User: My target is a DUF4154 domain-containing protein from a Verrucomicrobiota bacterium, and my binder is a 63-residue minibinder.

Target: MRDADRHLLLARTFAARRLFSLAALLSVACFYFQAPHQASAQSLSSREYEIKAAYLYNFIKYVDWPSYGDTISIGVLGSDPFGPALAPLNGKTVKGRRLVIKHLDSVRDAQQCQIIFVSSSERQRLQEIFESLRSARVLTVGETQGFADGGGIINFIEENNKVRFEINAEAARRTGLNISSELLKLARLVKS

Starting binder: SEEEEAAALERRLEALVGELFAKHHKLKAEIEDAGEATEEQEEEQSSLYDQIQSVYMMLAKVG

Predicted complex (target, then binder):
């Protein structure tokens, strides 16, 4: 049986029968892929959050918001994994404005920020958070598997023991944010 | 003055990251045209990324 025969089977509404078989295969695939997540659960170096804080700061320079207030704000939503790593950024001048670090109790407060870091503690609420920020001009940044695919804009990932990041450029455009092509070329782009 | 020196350092670091971006993006385009990276190209791409990250760390501390 050749690949051409397989193609023809798909065309003859084989999809209905394959949905039953696909459910079984997806169950096995989900079980099989469980092991890769064990490797990704191991933390990076102790400098991981210093590196991520530096990226949050530099992202400000590569993203254009439609307007700015008197300050530029980075908010942390959920359990703060940065510890002391964000403190040195507070009060720095960027784009002619003072940078302010905020720890947010509610996604409602995030609407006033330029960047929010959505902690992995919010993993079960991501769709709710993205819906609440639908009309807000906020750069959402996470470090949770599936964050960018689910509608977040930037997601930190580990690749070869390095901090890397994914960008969902379509999500950025829907939010009204322009991300520099320079930054997009550095990122792993998420297919929408 | 200290402010002038910090501003000059920041400008030099921004120029350096711009040069590193240009090299990184050129290399990425060459790899995409070839369909795969050589071992030397992988090592260079990794090194350029590390340098960009290092400059970002310095920029976050300046001023």
């Amino acid at each position: 049986m050749r690949d051409a025969d397989r193609h023809l089977l798909l065309a003859r509404t084989f999809a209905a029968r394959r949905l039953f078989s696909l459910a079984a295969l997806l169950s096995v695939a989900c079980f099989y892929f469980q092991a890769p997540h064990q490797a990704s659960a191991q933390s990076l170096s102790s400098r991981e959050y210093e590196i991520k804080a530096a990226y949050l700061y530099n992202f400000i320079k590569y993203v254009d918001w439609p307007s700015y207030g008197d300050t530029i704000s980075i908010g942390v939503l959920g359990s703060d994994p940065f510890g002391p790593a964000l403190a040195p950024l507070n009060g720095k001048t960027v784009k002619g404005r003072r940078l302010v670090i905020k720890h947010l109790d509610s996604v409602r407060d995030a609407q006033q920020c330029q960047i929010i870091f959505v902690s992995s503690s919010e993993r079960q609420r991501l769709q709710e958070i993205f819906e609440s920020l639908r009309s807000a001009r906020v750069l959402t940044v996470g470090e949770t598997q599936g964050f960018a695919d689910g509608g977040g804009i930037i997601n930190f990932i580990e690749e070869n023991n390095k901090v890397r990041f994914e960008i969902n450029a379509e999500a950025a455009r829907r939010t009204g944010l322009n991300i520099s092509s320079e930054l997009l070329k550095l990122a792993r782009l998420v297919k929408s | 003055s200290e402010e002038e020196e910090a501003a000059a350092l920041e400008r030099r670091l921004e120029a350096l990251v711009g040069e590193l971006f240009a090299k990184h993006h050129k290399l990425k385009a060459e790899i995409e045209d070839a369909g795969e990276a050589t071992e030397e190209q992988e090592e260079e791409q990794s090194s350029l990324y590390d340098q960009i990250q290092s400059v970002y760390m310095m920029l976050a501390k300046v001023g």

What is the site like?

Model: The binder's two helices cover the target's nonpolar and aromatic I51, A54, Y55, Y62 and L186, bordered by its positive K61, K92, K162, R164 and K185. All structures and outcomes here are computed, not measured. Each step alters the template, meaning the best design so far.

User: Does Y56I make a better or a worse binder?

Model: A worse one, by prediction. The binder's tyrosine lies against target Y55, N58 and Y62 and hydrogen-bonds to Y62. Isoleucine touches A54, Y55 and N58 but misses Y62, suggesting that the ring's reach matters.

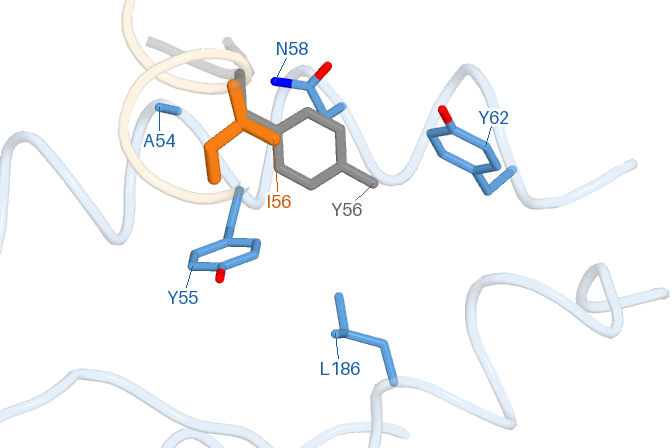
Y56I beside target Y55, N58 and Y62, with the old side chain gray, the new orange and target residues blue. In every panel, a dashed line is a polar contact in that particular model; the discussion ignores those that don't recur across predictions.

User: Tighter or looser binding after Q53I?

Model: Much looser, as modelled. Glutamine rests on target I51 and Y55 and hydrogen-bonds to Y55, which isoleucine's side chain cannot do. The variant has no reliable pose to confirm that explanation.

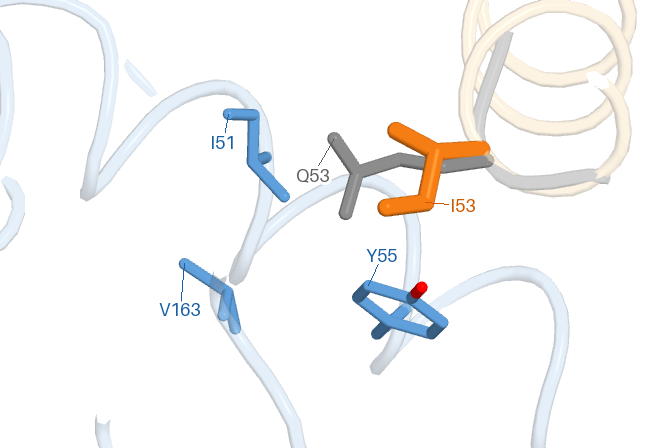
Q53I overlaid on the template's pose, near target I51 and Y55.

User: Any binding benefit from D50E+M57E+L59W?

Model: None; it is a large predicted liability. Binder D50 pairs with target K162, M57 covers target E50, I51 and A54, and L59 only grazes the surface. A glutamate near target E50 may be repelled, but the pose is uncertain and no change is isolated.

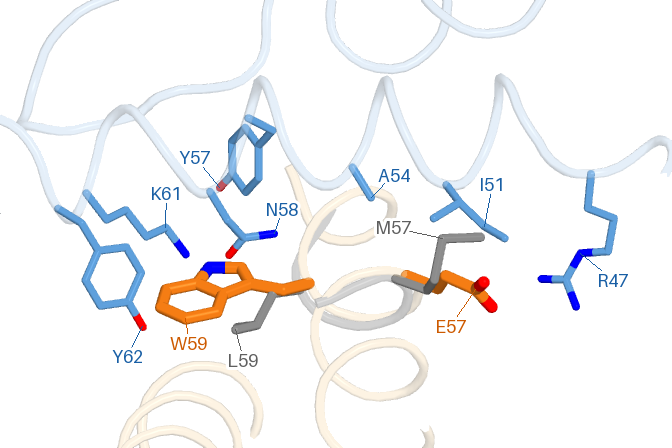
M57E and L59W overlaid near target I51, A54 and Y57.

User: Does H25E+K28A+I52Y give better affinity than the template has?

Model: No, far poorer predicted affinity. Binder H25 leans on target K185, K28 hydrogen-bonds to that residue's backbone, and I52 meets target L186. Alanine cannot keep that bond and tyrosine may crowd L186, though the new contacts are unresolved.

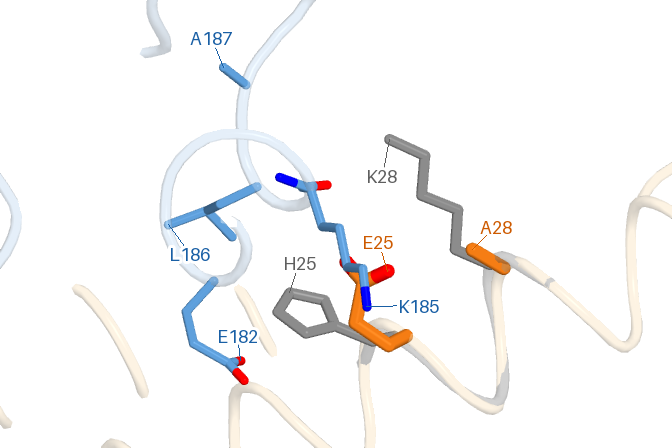
H25E and K28A overlaid near target K185 and L186.

User: Say what L59F does to the interaction.

Model: It is expected to loosen it greatly. Leucine merely brushes target Y57, N58, K61 and K92, and the variant cannot be placed reliably. Such light contacts do not explain so large a loss.

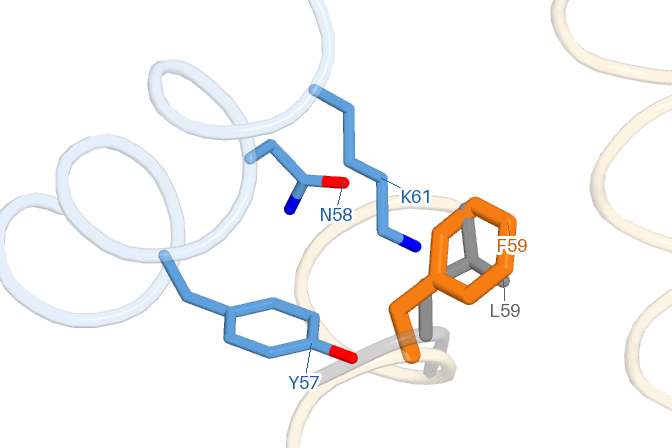
L59F overlaid near target Y57, N58 and K61.

User: Is the binder better or worse with V17F+I52W+A60W?

Model: Far worse in the prediction. Binder V17 skims target Y62, I52 touches L186, and A60 sits against A54. All three grow, so crowding is plausible, but no dependable pose shows where.

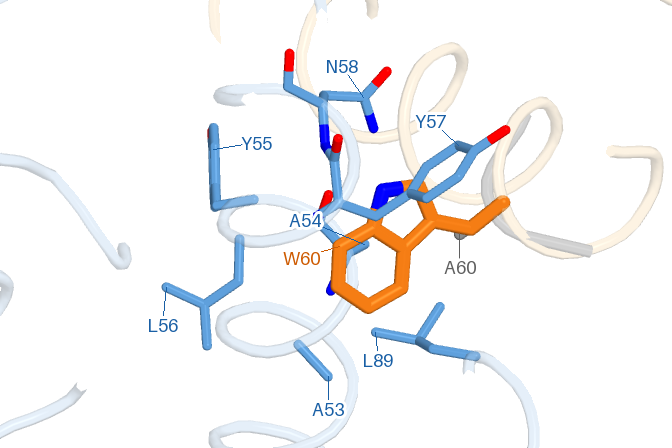
A60W overlaid near target A54, Y57 and L89.

User: Tighter or looser after F21Y+H24Q+H25W?

Model: Predicted to be much looser. Binder F21 covers target Y62 and L186, while H24 and H25 meet target L186 and K185 respectively. A buried hydroxyl or bulky tryptophan could disturb this patch; the new arrangement is uncertain.

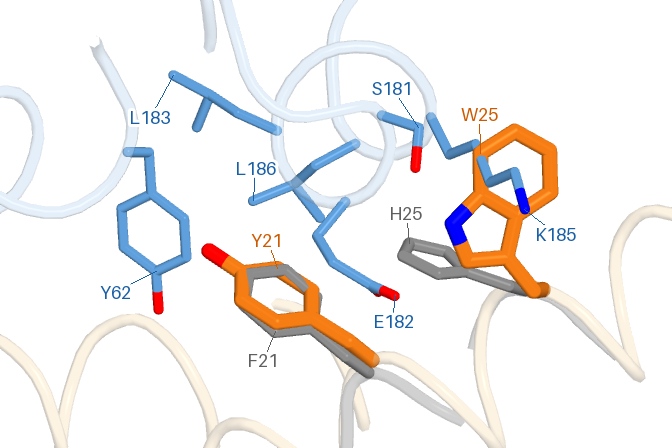
F21Y and H25W overlaid near target Y62, K185 and L186.

User: Any benefit from Y49F+D50A+Q53K?

Model: None; the computed penalty is large. The changes remove binder Y49's hydroxyl, D50's charge and Q53's amide, groups suited to the template's polar links with target Y55, V163 and K162. Losing that network may be responsible, though no trustworthy pose emerges.

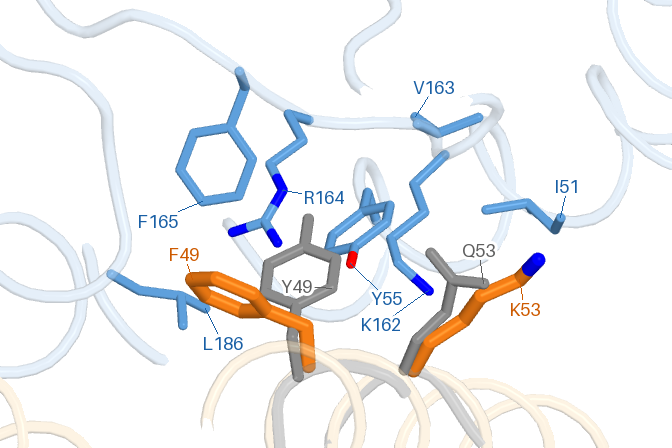
Y49F and Q53K overlaid near target Y55, K162 and V163.

User: Does L59H improve affinity over the template?

Model: No, expected affinity is far poorer. Leucine's glancing contacts give way to an uncertain pose. Since phenylalanine also fares badly, this position may tolerate rings poorly.

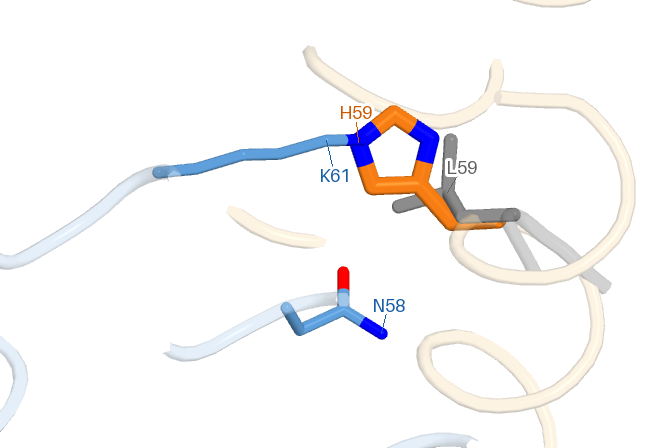
L59H overlaid near target N58 and K61.

User: What does Y49K do to the interaction?

Model: It tightens it greatly in the prediction, and this becomes the template. Lysine gives up tyrosine's hydrogen bonds to target Y55 and the V163 backbone but still lies against R164 and L186, despite sharing R164's charge. Target R164 also gains a hydrogen bond from binder S46 and a salt bridge from D50. Perhaps removing the rigid ring lets those neighbours engage it.

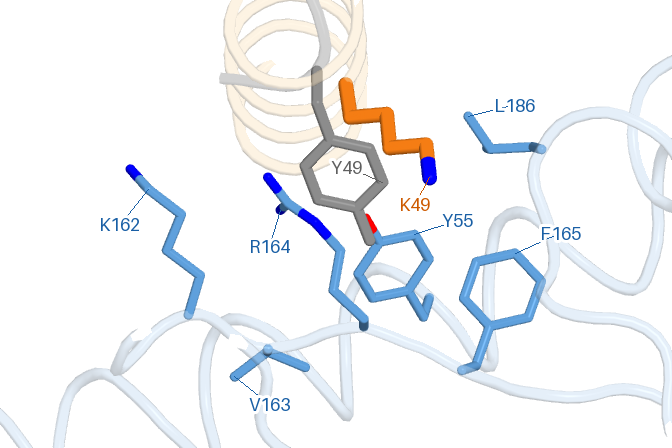
Y49K beside target Y55, R164 and L186.

User: Does Q53V make it better or worse?

Model: Worse, as computed. Valine keeps contact with target I51 and Y55 but loses the hydrogen bond to Y55. Together with Q53I, this suggests that a branched nonpolar side chain cannot replace the amide.

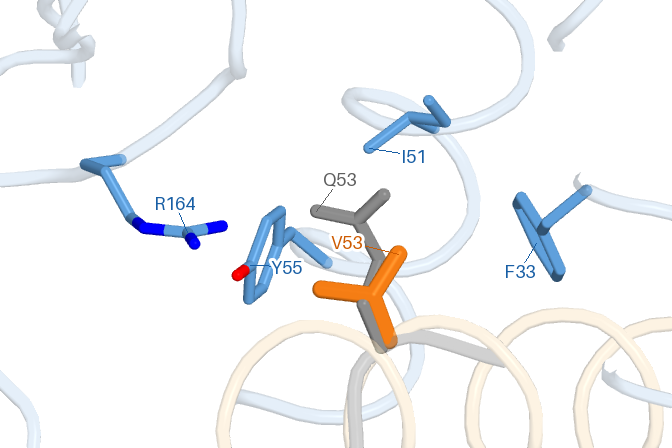
Q53V near target I51 and Y55, with the template overlaid on the new pose.

User: Tighter or looser with Y56Q?

Model: Far looser, by prediction. Glutamine holds on to target N58 but loses Y55 and Y62. The binder shifts, and its S46 loses a hydrogen bond to target R164. Again, the ring seems important.

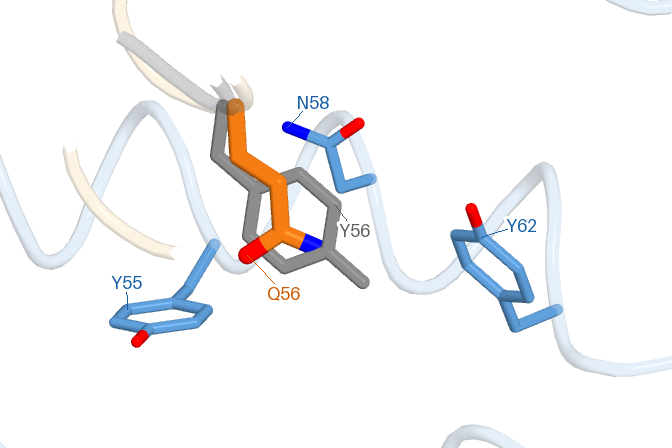
Y56Q near target Y55, N58 and Y62, with the template overlaid on the new pose.

User: Any binding benefit from Q45K+K49E+Y56F?

Model: Yes, a predicted benefit, and all three enter the template. Binder E49 replaces a like-charge encounter with salt bridges to target R164 and R188, though it nears target E159. F56 retains the ring's packing without the hydrogen bond to target Y62. Position 45, previously without a steady partner, now puts a positive charge near target R188. The salt bridges plausibly help, but no change is tested alone.

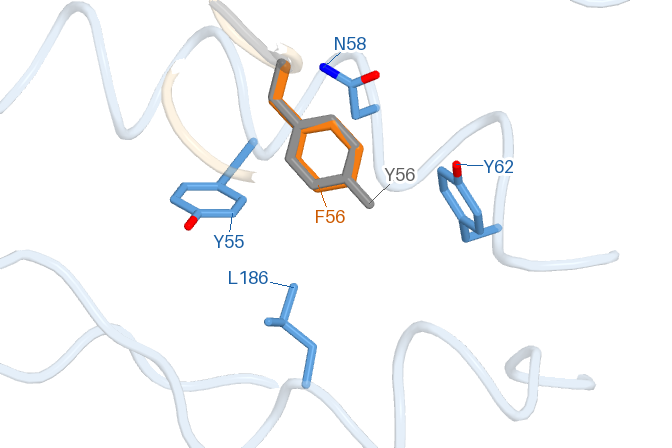
Y56F near target Y55, N58 and Y62, with the previous template overlaid on the new pose.

User: Does M57V+A60D+K61A give better affinity than this template?

Model: No, poorer modelled affinity. Binder D60 adds a salt bridge to target K92, but the shorter V57 loses target E50, and A61 loses the backbone hydrogen bond to K92. The binder shifts, and its E10 and E14 release target K61. These losses apparently outweigh the new bridge.

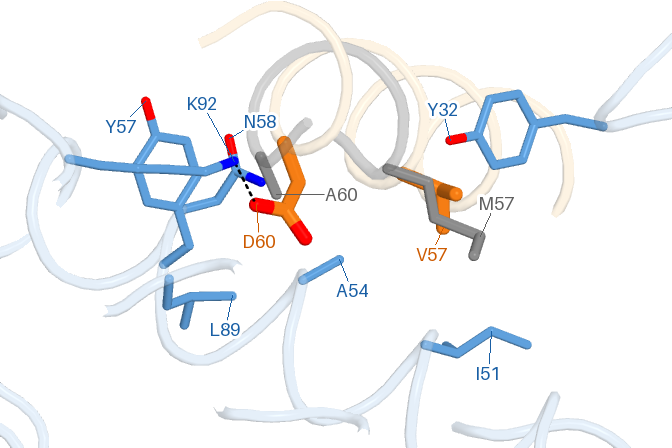
A60D and M57V beside target I51, A54 and K92.

User: Say what E10D does to the interaction.

Model: Nothing notable; the predicted interaction holds, and the template keeps E10. The shorter aspartate loses the salt bridge to target K61, which may be dispensable because binder E14 also pairs there.

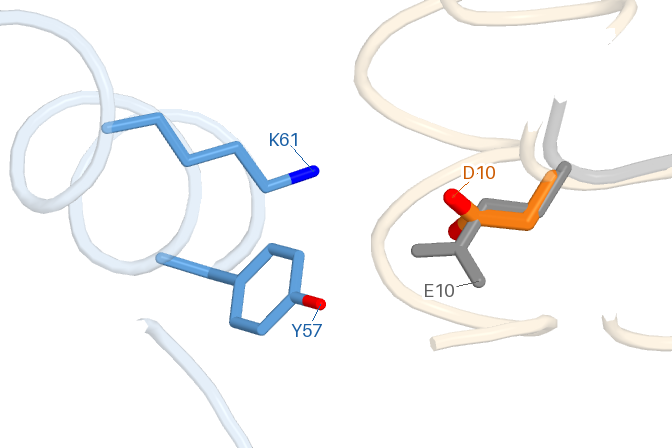
E10D with target Y57 and K61.

User: Better or worse with L13P+S46G+F56R?

Model: Far worse, as predicted. Binder L13 has no steady target contact, S46 hydrogen-bonds to target R164, and F56 nestles against target Y55, N58 and Y62. Proline and glycine may destabilize the helices, and arginine replaces the ring with a charge. The pose is unreliable, and these effects cannot be separated.

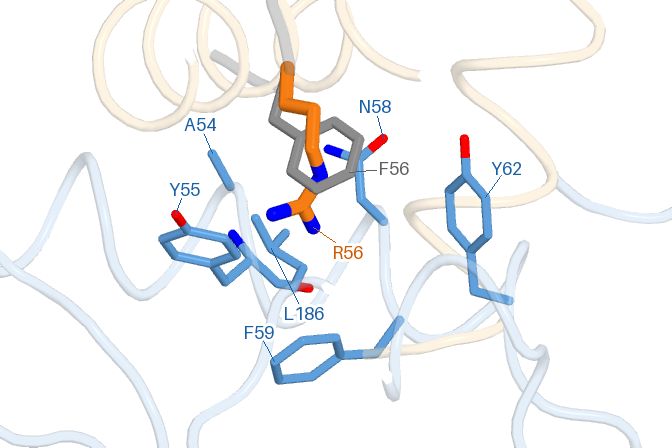
F56R overlaid on the template's pose, near target Y55, N58 and Y62.

User: Which design is best overall?

Model: The one carrying Q45K+Y49E+Y56F relative to the start, with far better predicted binding.

Final binder: SEEEEAAALERRLEALVGELFAKHHKLKAEIEDAGEATEEQEEEKSSLEDQIQSVFMMLAKVG

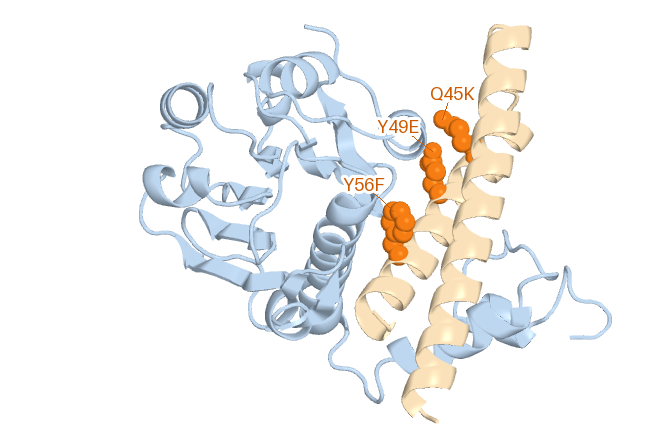
The final complex, with the target pale blue, the binder pale orange and side chains that differ from the start as orange spheres.

User: What does this target want from a binder?

Model: The predictions favor an aromatic ring at binder position 56, against target Y55, N58 and Y62, and glutamine at 53 to hydrogen-bond to Y55. At 49 they favor a flexible charged side chain over tyrosine; the best design has glutamate facing target R164 and R188, with binder S46 and D50 also engaging R164.

They also support keeping binder F21, H24, H25, K28 and I52 around target K185 and L186, plus M57 and a small A60 over target A54, although that evidence comes from combined changes. They disfavor rings at 59, branched nonpolar residues at 53, loss of the ring at 56 and, less certainly, added bulk at packed positions or helix-breaking residues.